Student: How does a nanobody grip a surface where charged side chains are interspersed with greasy ones? The target is a Bro-N domain-containing protein: MNELKLFENRQIRSTWDDEKEEWFFSIVDIVGALTESSNPRRYWSDLKRKITDEESGIELYEKIVQLKMQSSNGKFYSTDAADMAGIFRIIQSIPSPKAEPFKLWL

The starting nanobody is: QVQLVESGGGLVQPGGSLRLSCVASGFISYITMANWFRQAPGKEREFVAGVDAGGTDTYYADSVKGRFTVSRDDAKNTVYLQMNSLKPEDTGVYYCKRWDIRLDTPLWGQGTQVTVSS

Computed backbone of the complex, before any changes:
């Protein structure tokens, strides 16, 4: 089940997985909401490289999935997504005053 | 039930090359990162290389940077490890690993032996 969720008027794409009973969230949308970057895809790409270090960074990336999610033009594109636990890990690496309000919003 | 099967190992002289393959069989519900690990006798299993789910980002242990290249072909459910300029210290059993998102557990292959010796 796909949804557009709102955090401070920013859209966060999400997909419900019936078998796991978990939400998966678009990482790029979250990066955009927390950083207000003009290029959240590039920010996420740079962030992936920065939080990769020893084995702990690899553990995080192992659980990131590619999901097709609908963009603003109506078409579906593959994008990086993670469940709530993965999202919490990722936002720890984003310096933003919105990180704590975002955690409560989840 | 997804199974991972490695192949392509063997005996090679120092400076030589090998290409390992890891084929996933069964139904794969999610495209996720694929990793290679290795284990030498008497040592712990160590990370070698990984390629993310999108196939654009690759990661390498310092000991193999510049010599090994990891890649994936999701249409064939296969991940590759190209190993060049092999050294005796590269000897070991090479395992591929993925995360099973549905079961929330690691998936390991049974491994393929790589031996670098003159």
């Amino acid at each position: 089940m796909n949804e557009l969720k709102l955090f401070e008027n920013r859209q966060i794409r999400s997909t419900w997985d019936d078998e796991k009973e978990e939400w998966f969230f678009s990482i790029v949308d979250i990066v955009g909401a927390l950083t207000e970057s003009s290029n959240p895809r590039r920010y996420w790409s740079d962030l992936k490289r920065k939080i990769t270090d020893e084995e702990s960074g690899i553990e995080l990336y192992e659980k990131i999935v590619q999901l097709k999610m609908q963009s603003s033009n109506g078409k579906f594109y593959s994008t990086d997504a993670a469940d709530m636990a993965g999202i919490f890990r990722i936002i720890q690496s984003i310096p933003s005053p919105k990180a704590e309000p975002f955690k409560l919003w989840l | 039930q997804v199974q991972l099967v490695e192949s392509g190992g063997g005996l090679v002289q120092p400076g030589g090359s090998l290409r390992l393959s890891c084929v996933a069989s069964g139904f794969i519900s999610y495209i996720t990162m694929a990793n290679w690990f290795r284990q030498a006798p008497g040592k712990e299993r160590e990370f070698v290389a990984g390629v993310d789910a999108g196939g654009t980002d690759t990661y390498y242990a310092d000991s193999v940077k510049g010599r090994f290249t990891v890649s994936r072909d999701d249409a064939k459910n296969t991940v590759y490890l190209q190993m060049n300029s092999l050294k005796p210290e590269d000897t070991g059993v090479y395992y591929c690993k993925r995360w099973d998102i549905r079961l929330d557990t690691p998936l390991w292959g049974q491994g393929t032996q790589v031996t670098v010796s003159s």

Tutor: It has to cover the nonpolar patches while giving nearby charges a partner or access to water. None of these binders has been made or tested, so structures and outcomes alike are predictions. Numbering runs sequentially along each chain, with no antibody scheme.

At the start, the binder's CDR1 meets target strand residues D17, F24, V65 and Q66. CDR2 faces the target's helical K48, R49, T52 and Y61, while CDR3 reaches from target E62 and K63 to the loop carrying E19 and K20.

Student: What does D52Y do in the binder's CDR2?

Tutor: It is predicted to be neutral. The aspartate's salt bridge with target K48 gives way to tyrosine packing against K48 and Y61, perhaps an even trade. The starting design remains the best design so far.

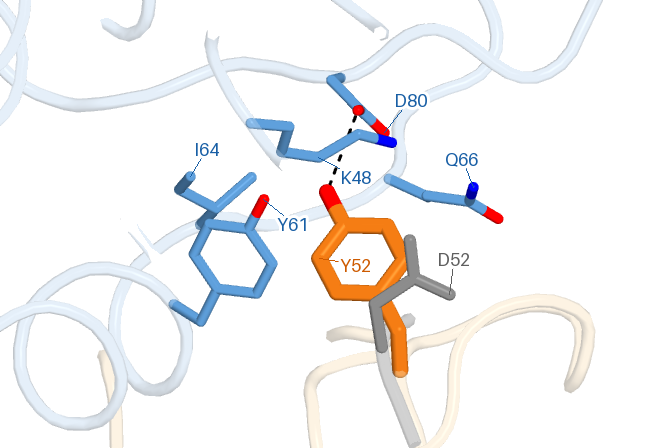
D52Y near target K48 and Y61, with the old side chain gray, the new one orange and target residues blue. Here and below, any dashes link polar atoms that lie close in one sampled model; a bond that most other predictions lack is treated as absent in the text.

Student: And W99E, in CDR3?

Tutor: It is expected to hurt badly. Tryptophan lies against target E62 and K63, whereas the glutamate variant has no reliable pose. Replacing a broad ring with a negative charge beside E62 probably costs packing and adds repulsion. W99 stays.

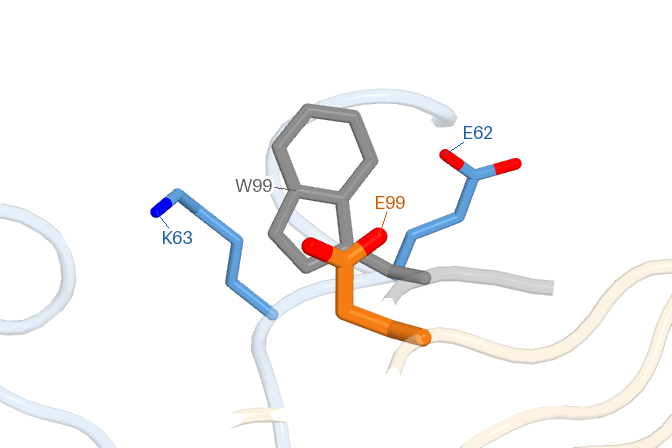
W99E beside target E62 and K63.

Student: What about G54R in CDR2 together with I101L in CDR3?

Tutor: Predicted binding is much weaker, and the binder cannot be placed with confidence. Before the change, G54 only grazes target Q66, while I101 packs against target F24, K63 and V65 and hydrogen-bonds through its backbone to K20. This step cannot apportion the blame, and both substitutions are dropped.

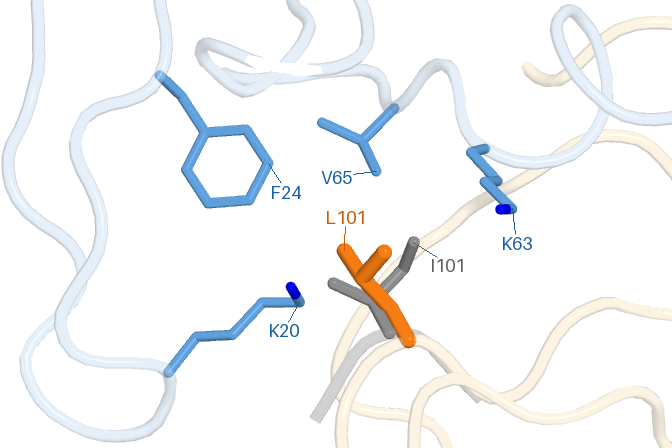
I101L among target K20, F24, K63 and V65.

Student: How does Y59I fare in CDR2?

Tutor: The modelled interface improves. Tyrosine touches target T52 and Y61, and isoleucine keeps only Y61, but its neighbors gain: binder D52 packs on Y61, D57 hydrogen-bonds to it, and M33 reaches target I58. A compact hydrophobic side chain may let them settle closer to the helix. This becomes the best design so far.

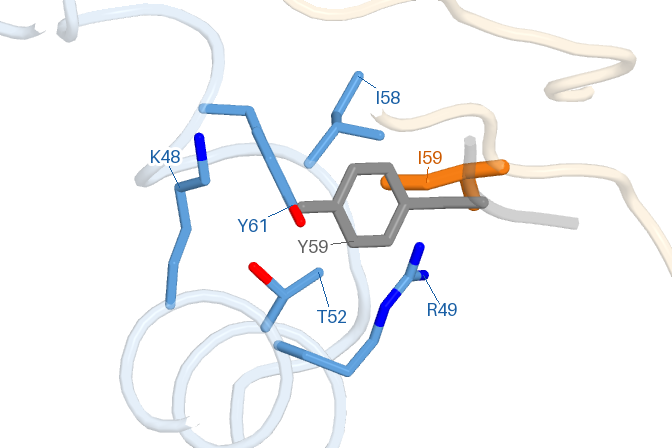
Y59I near target T52, I58 and Y61.

Student: With I59 in place, what does I101Q do?

Tutor: It is computed to be unfavorable. Glutamine retains the backbone bond to target K20 and the contacts with F24 and V65, but loses K63. Binder M33 also leaves target I58. A polar amide seems a poor match for this largely nonpolar patch, so isoleucine stays.

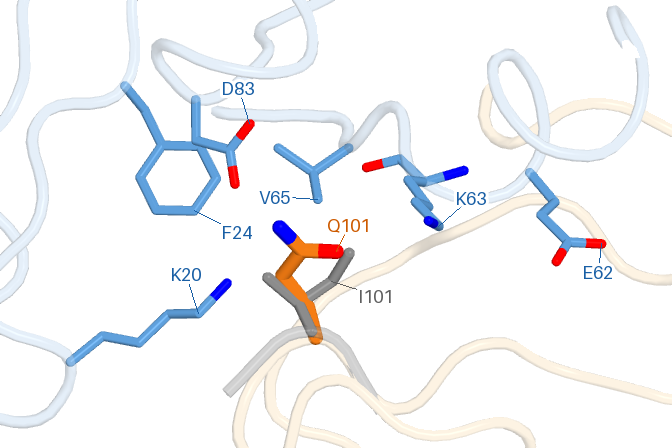
I101Q with target K20, F24, K63 and V65.

Student: And I101Y?

Tutor: The modelled interface deteriorates. Tyrosine still packs against target F24, K63 and V65 and hydrogen-bonds to the K63 backbone, but the bond to K20 disappears. Binder W99 loses target E62, and R102 loses a salt bridge with target D17. The ring may displace CDR3, and it is not kept.

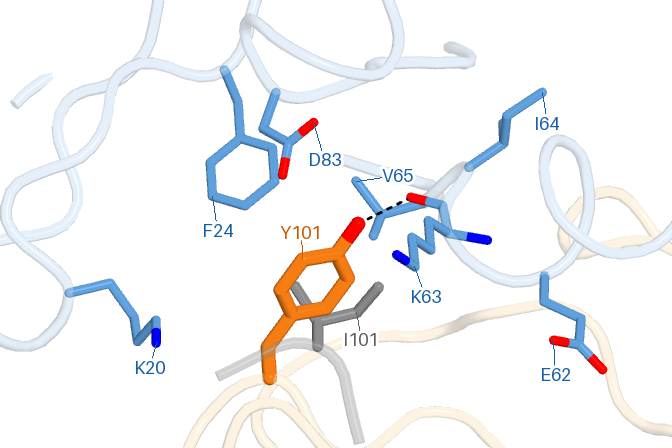
I101Y with target K20, F24, K63 and V65.

Student: What happens with Y30S in CDR1 plus I59Y?

Tutor: The pair is predicted to be strongly deleterious, leaving no dependable pose. Y30 hydrogen-bonds to target D17 and covers F24, V65 and L67, a span serine cannot match. I59Y merely restores the starting residue against target Y61, and the starting design does dock, which points to Y30S as the main cause. Neither is retained.

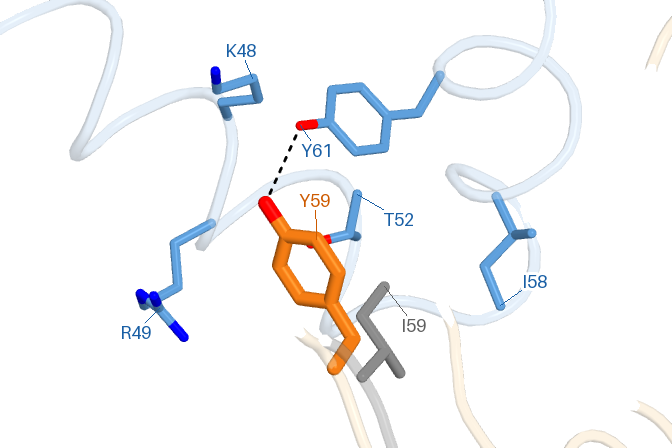
I59Y near target T52, I58 and Y61.

Student: What does I101L do by itself?

Tutor: Predicted binding is weaker. Leucine keeps only target V65, giving up F24, K63 and the backbone bond to K20, while binder R102 loses contacts with target D17 and E19. Leucine is as large and as greasy as isoleucine, so shape is the likely issue: it branches one carbon farther from the backbone. I101 remains.

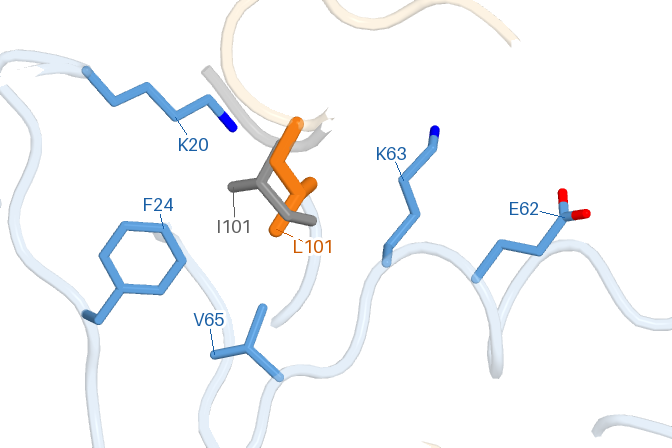
I101L with target K20, F24, K63 and V65.

Student: And K97R with I101V, both in CDR3?

Tutor: Together they are computed to make little difference. Arginine preserves lysine's salt bridge with target E62. Valine loses target K63 but holds F24, V65 and the backbone bond to K20. It branches where isoleucine does, which fits the shape argument, though the two substitutions could mask each other. The best design so far is unchanged.

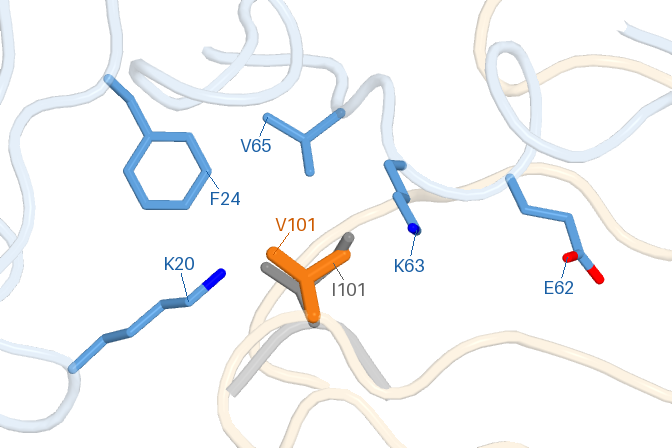
I101V with target K20, F24, K63 and V65.

Student: How about M33F in CDR1 with I101E?

Tutor: The modelled interface deteriorates sharply. The pose shifts, and phenylalanine keeps methionine's contacts with target Y61 and E62 but misses I58. Glutamate forms a salt bridge with target K20 in place of isoleucine's packing and backbone bond. That ion pair probably cannot repay the lost nonpolar contact, although either substitution could contribute. Both are discarded.

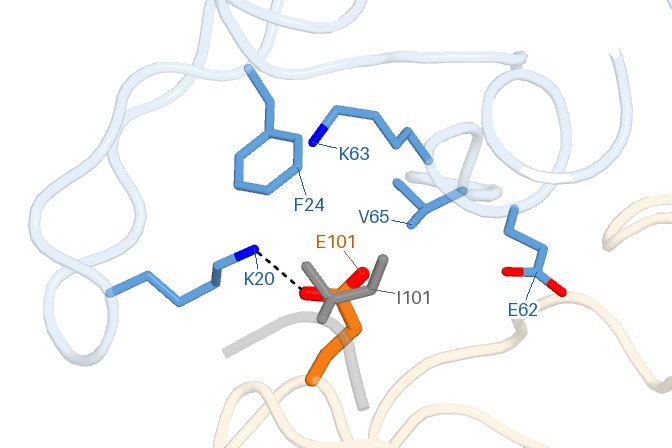
I101E with target K20, F24, K63 and V65.

Student: What comes of I59T?

Tutor: It is expected to hurt. Isoleucine rests on target Y61, whereas threonine makes no lasting contact. Binder M33 and framework F47 both lose target I58, though D57 gains a salt bridge with target R49. Threonine is probably too short and polar to support this hydrophobic cluster, so I59 stays.

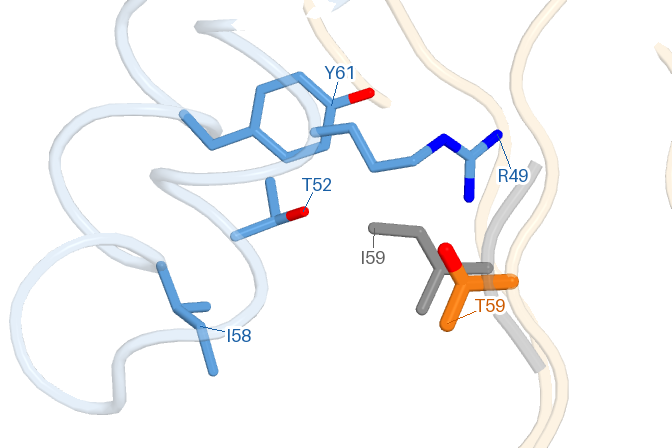
I59T near target I58 and Y61.

Student: And T32I in CDR1 with G54L?

Tutor: That combination is computed to be very unfavorable. Both original residues hardly meet the target, and the replacements pack against its V65 and Q66, respectively. Yet binder Y30 loses target F24, M33 loses I58, and A53 loses V65. Added bulk may push established contacts apart, but we cannot tell which substitution does it. Neither is kept.

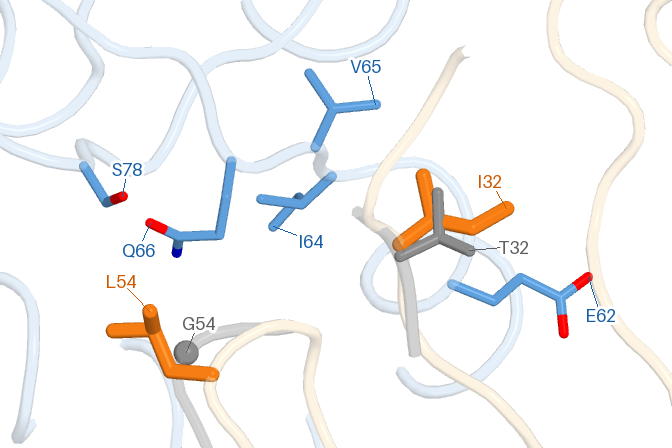
T32I and G54L near target E62, I64, V65 and Q66.

Student: What does M33L do?

Tutor: It is predicted to be deleterious. Leucine contacts target Y61 and E62 as methionine does, but falls short of I58, and binder D57 stops packing on Y61. Methionine's long, flexible chain seems better able to span all three, so it stays.

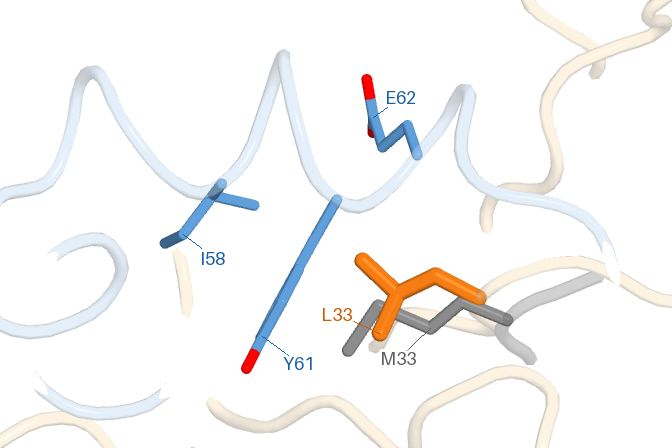
M33L against target I58, Y61 and E62.

Student: What about I31K and T32N, side by side in CDR1?

Tutor: Predicted binding is stronger. Lysine loses isoleucine's packing on target Q66 but keeps the backbone-to-backbone hydrogen bond. Asparagine hydrogen-bonds to the backbone of target E62, which threonine only brushes. Binder S29 gains a hydrogen bond to target E19, while Y30 loses target F24 and L67, and D52 loses its salt bridge with target K48. The new hydrogen bonds may outweigh those losses, but the credit belongs to the pair. Both join I59 in the best design so far.

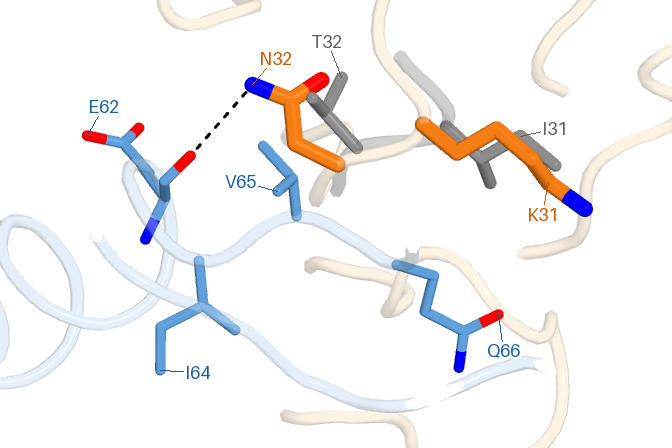
I31K and T32N along target E62, I64, V65 and Q66.

Student: On that design, how does I101D fare?

Tutor: It is expected to hurt severely, and no trustworthy pose emerges. Isoleucine covers target F24, K63 and V65. Aspartate would bring a short, charged side chain to that patch, probably shedding water for little return. It is not adopted.

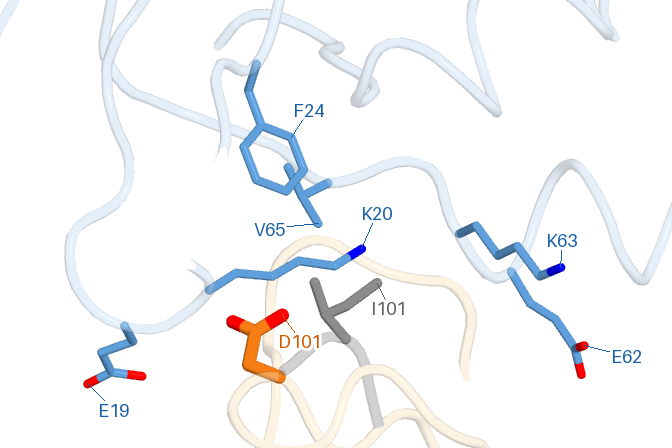
I101D laid onto the earlier design's pose, near target K20, F24, K63 and V65.

Student: And S29R with M33T, both in CDR1?

Tutor: The pair is computed to be unfavorable. Arginine replaces serine's hydrogen bond to target E19 with salt bridges to D17 and E19. Threonine keeps target Y61 and E62 and bonds to the Y61 backbone, but loses I58, as phenylalanine and leucine do. That loss may matter, though the many new contacts leave the result only partly explained. Both are set aside.

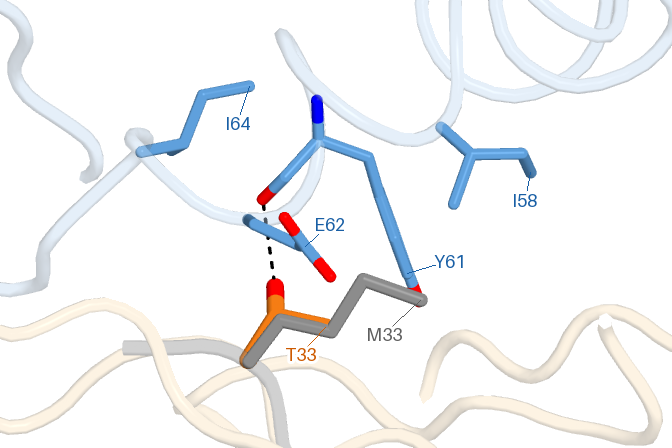
M33T against target I58, Y61 and E62.

Student: What does D52Y do in the present design?

Tutor: Here predicted binding is far weaker. Aspartate now scarcely touches target Y61, and tyrosine packs against it, which does not explain the drop. The same substitution is neutral in the starting design, so its effect evidently depends on the changes at binder positions 31, 32 and 59. D52 stays.

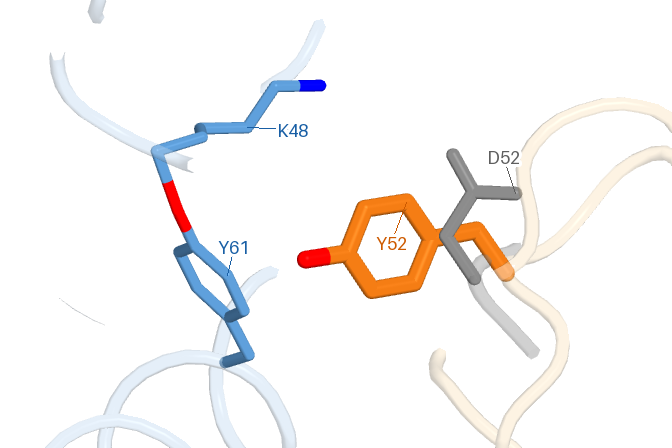
D52Y near target K48 and Y61.

Student: Which design is best overall?

Tutor: The one carrying I31K, T32N and Y59I. Its predicted binding is much stronger than the starting design's, although confidence in the modelled interface is only moderate. Its sequence is: QVQLVESGGGLVQPGGSLRLSCVASGFISYKNMANWFRQAPGKEREFVAGVDAGGTDTIYADSVKGRFTVSRDDAKNTVYLQMNSLKPEDTGVYYCKRWDIRLDTPLWGQGTQVTVSS

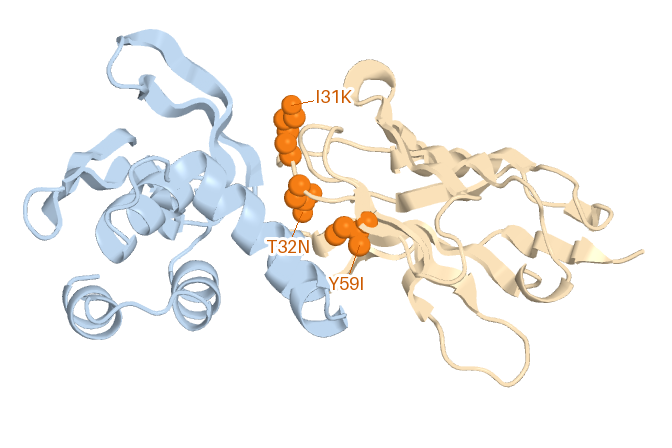
The final complex, with the target pale blue, the binder pale orange and side chains that differ from the start shown as orange spheres.

Student: So what does this target want from a binder?

Tutor: The predictions favor closely fitted nonpolar side chains bordered by polar contacts. Binder position 101 suits isoleucine against target F24, K63 and V65, with its backbone bonded to K20; valine looks tolerable, at least alongside R97. Around target I58 and Y61, the preference is for flexible methionine at binder 33 and compact isoleucine at 59, supported by F47. The binder's aromatic residues matter too, with Y30 at target D17 and V65, and W99 over target E62 and K63.

On the polar side, the favored design meets target E62 with a positive charge at 97 and hydrogen bonds from N32 and N35. Its K31, introduced together with N32, pairs backbones with target Q66, and its D57 pairs charges with target K48.

The predictions argue against acids at binder 99 or 101, against leucine, glutamine or tyrosine at 101, and against small polar residues at 30 or 59. They also discourage enlarging 32 and 54 together with hydrophobic side chains, or putting tyrosine at 52 in the improved design. An added contact is a poor guide by itself, because several variants gain one and still have weaker predicted binding.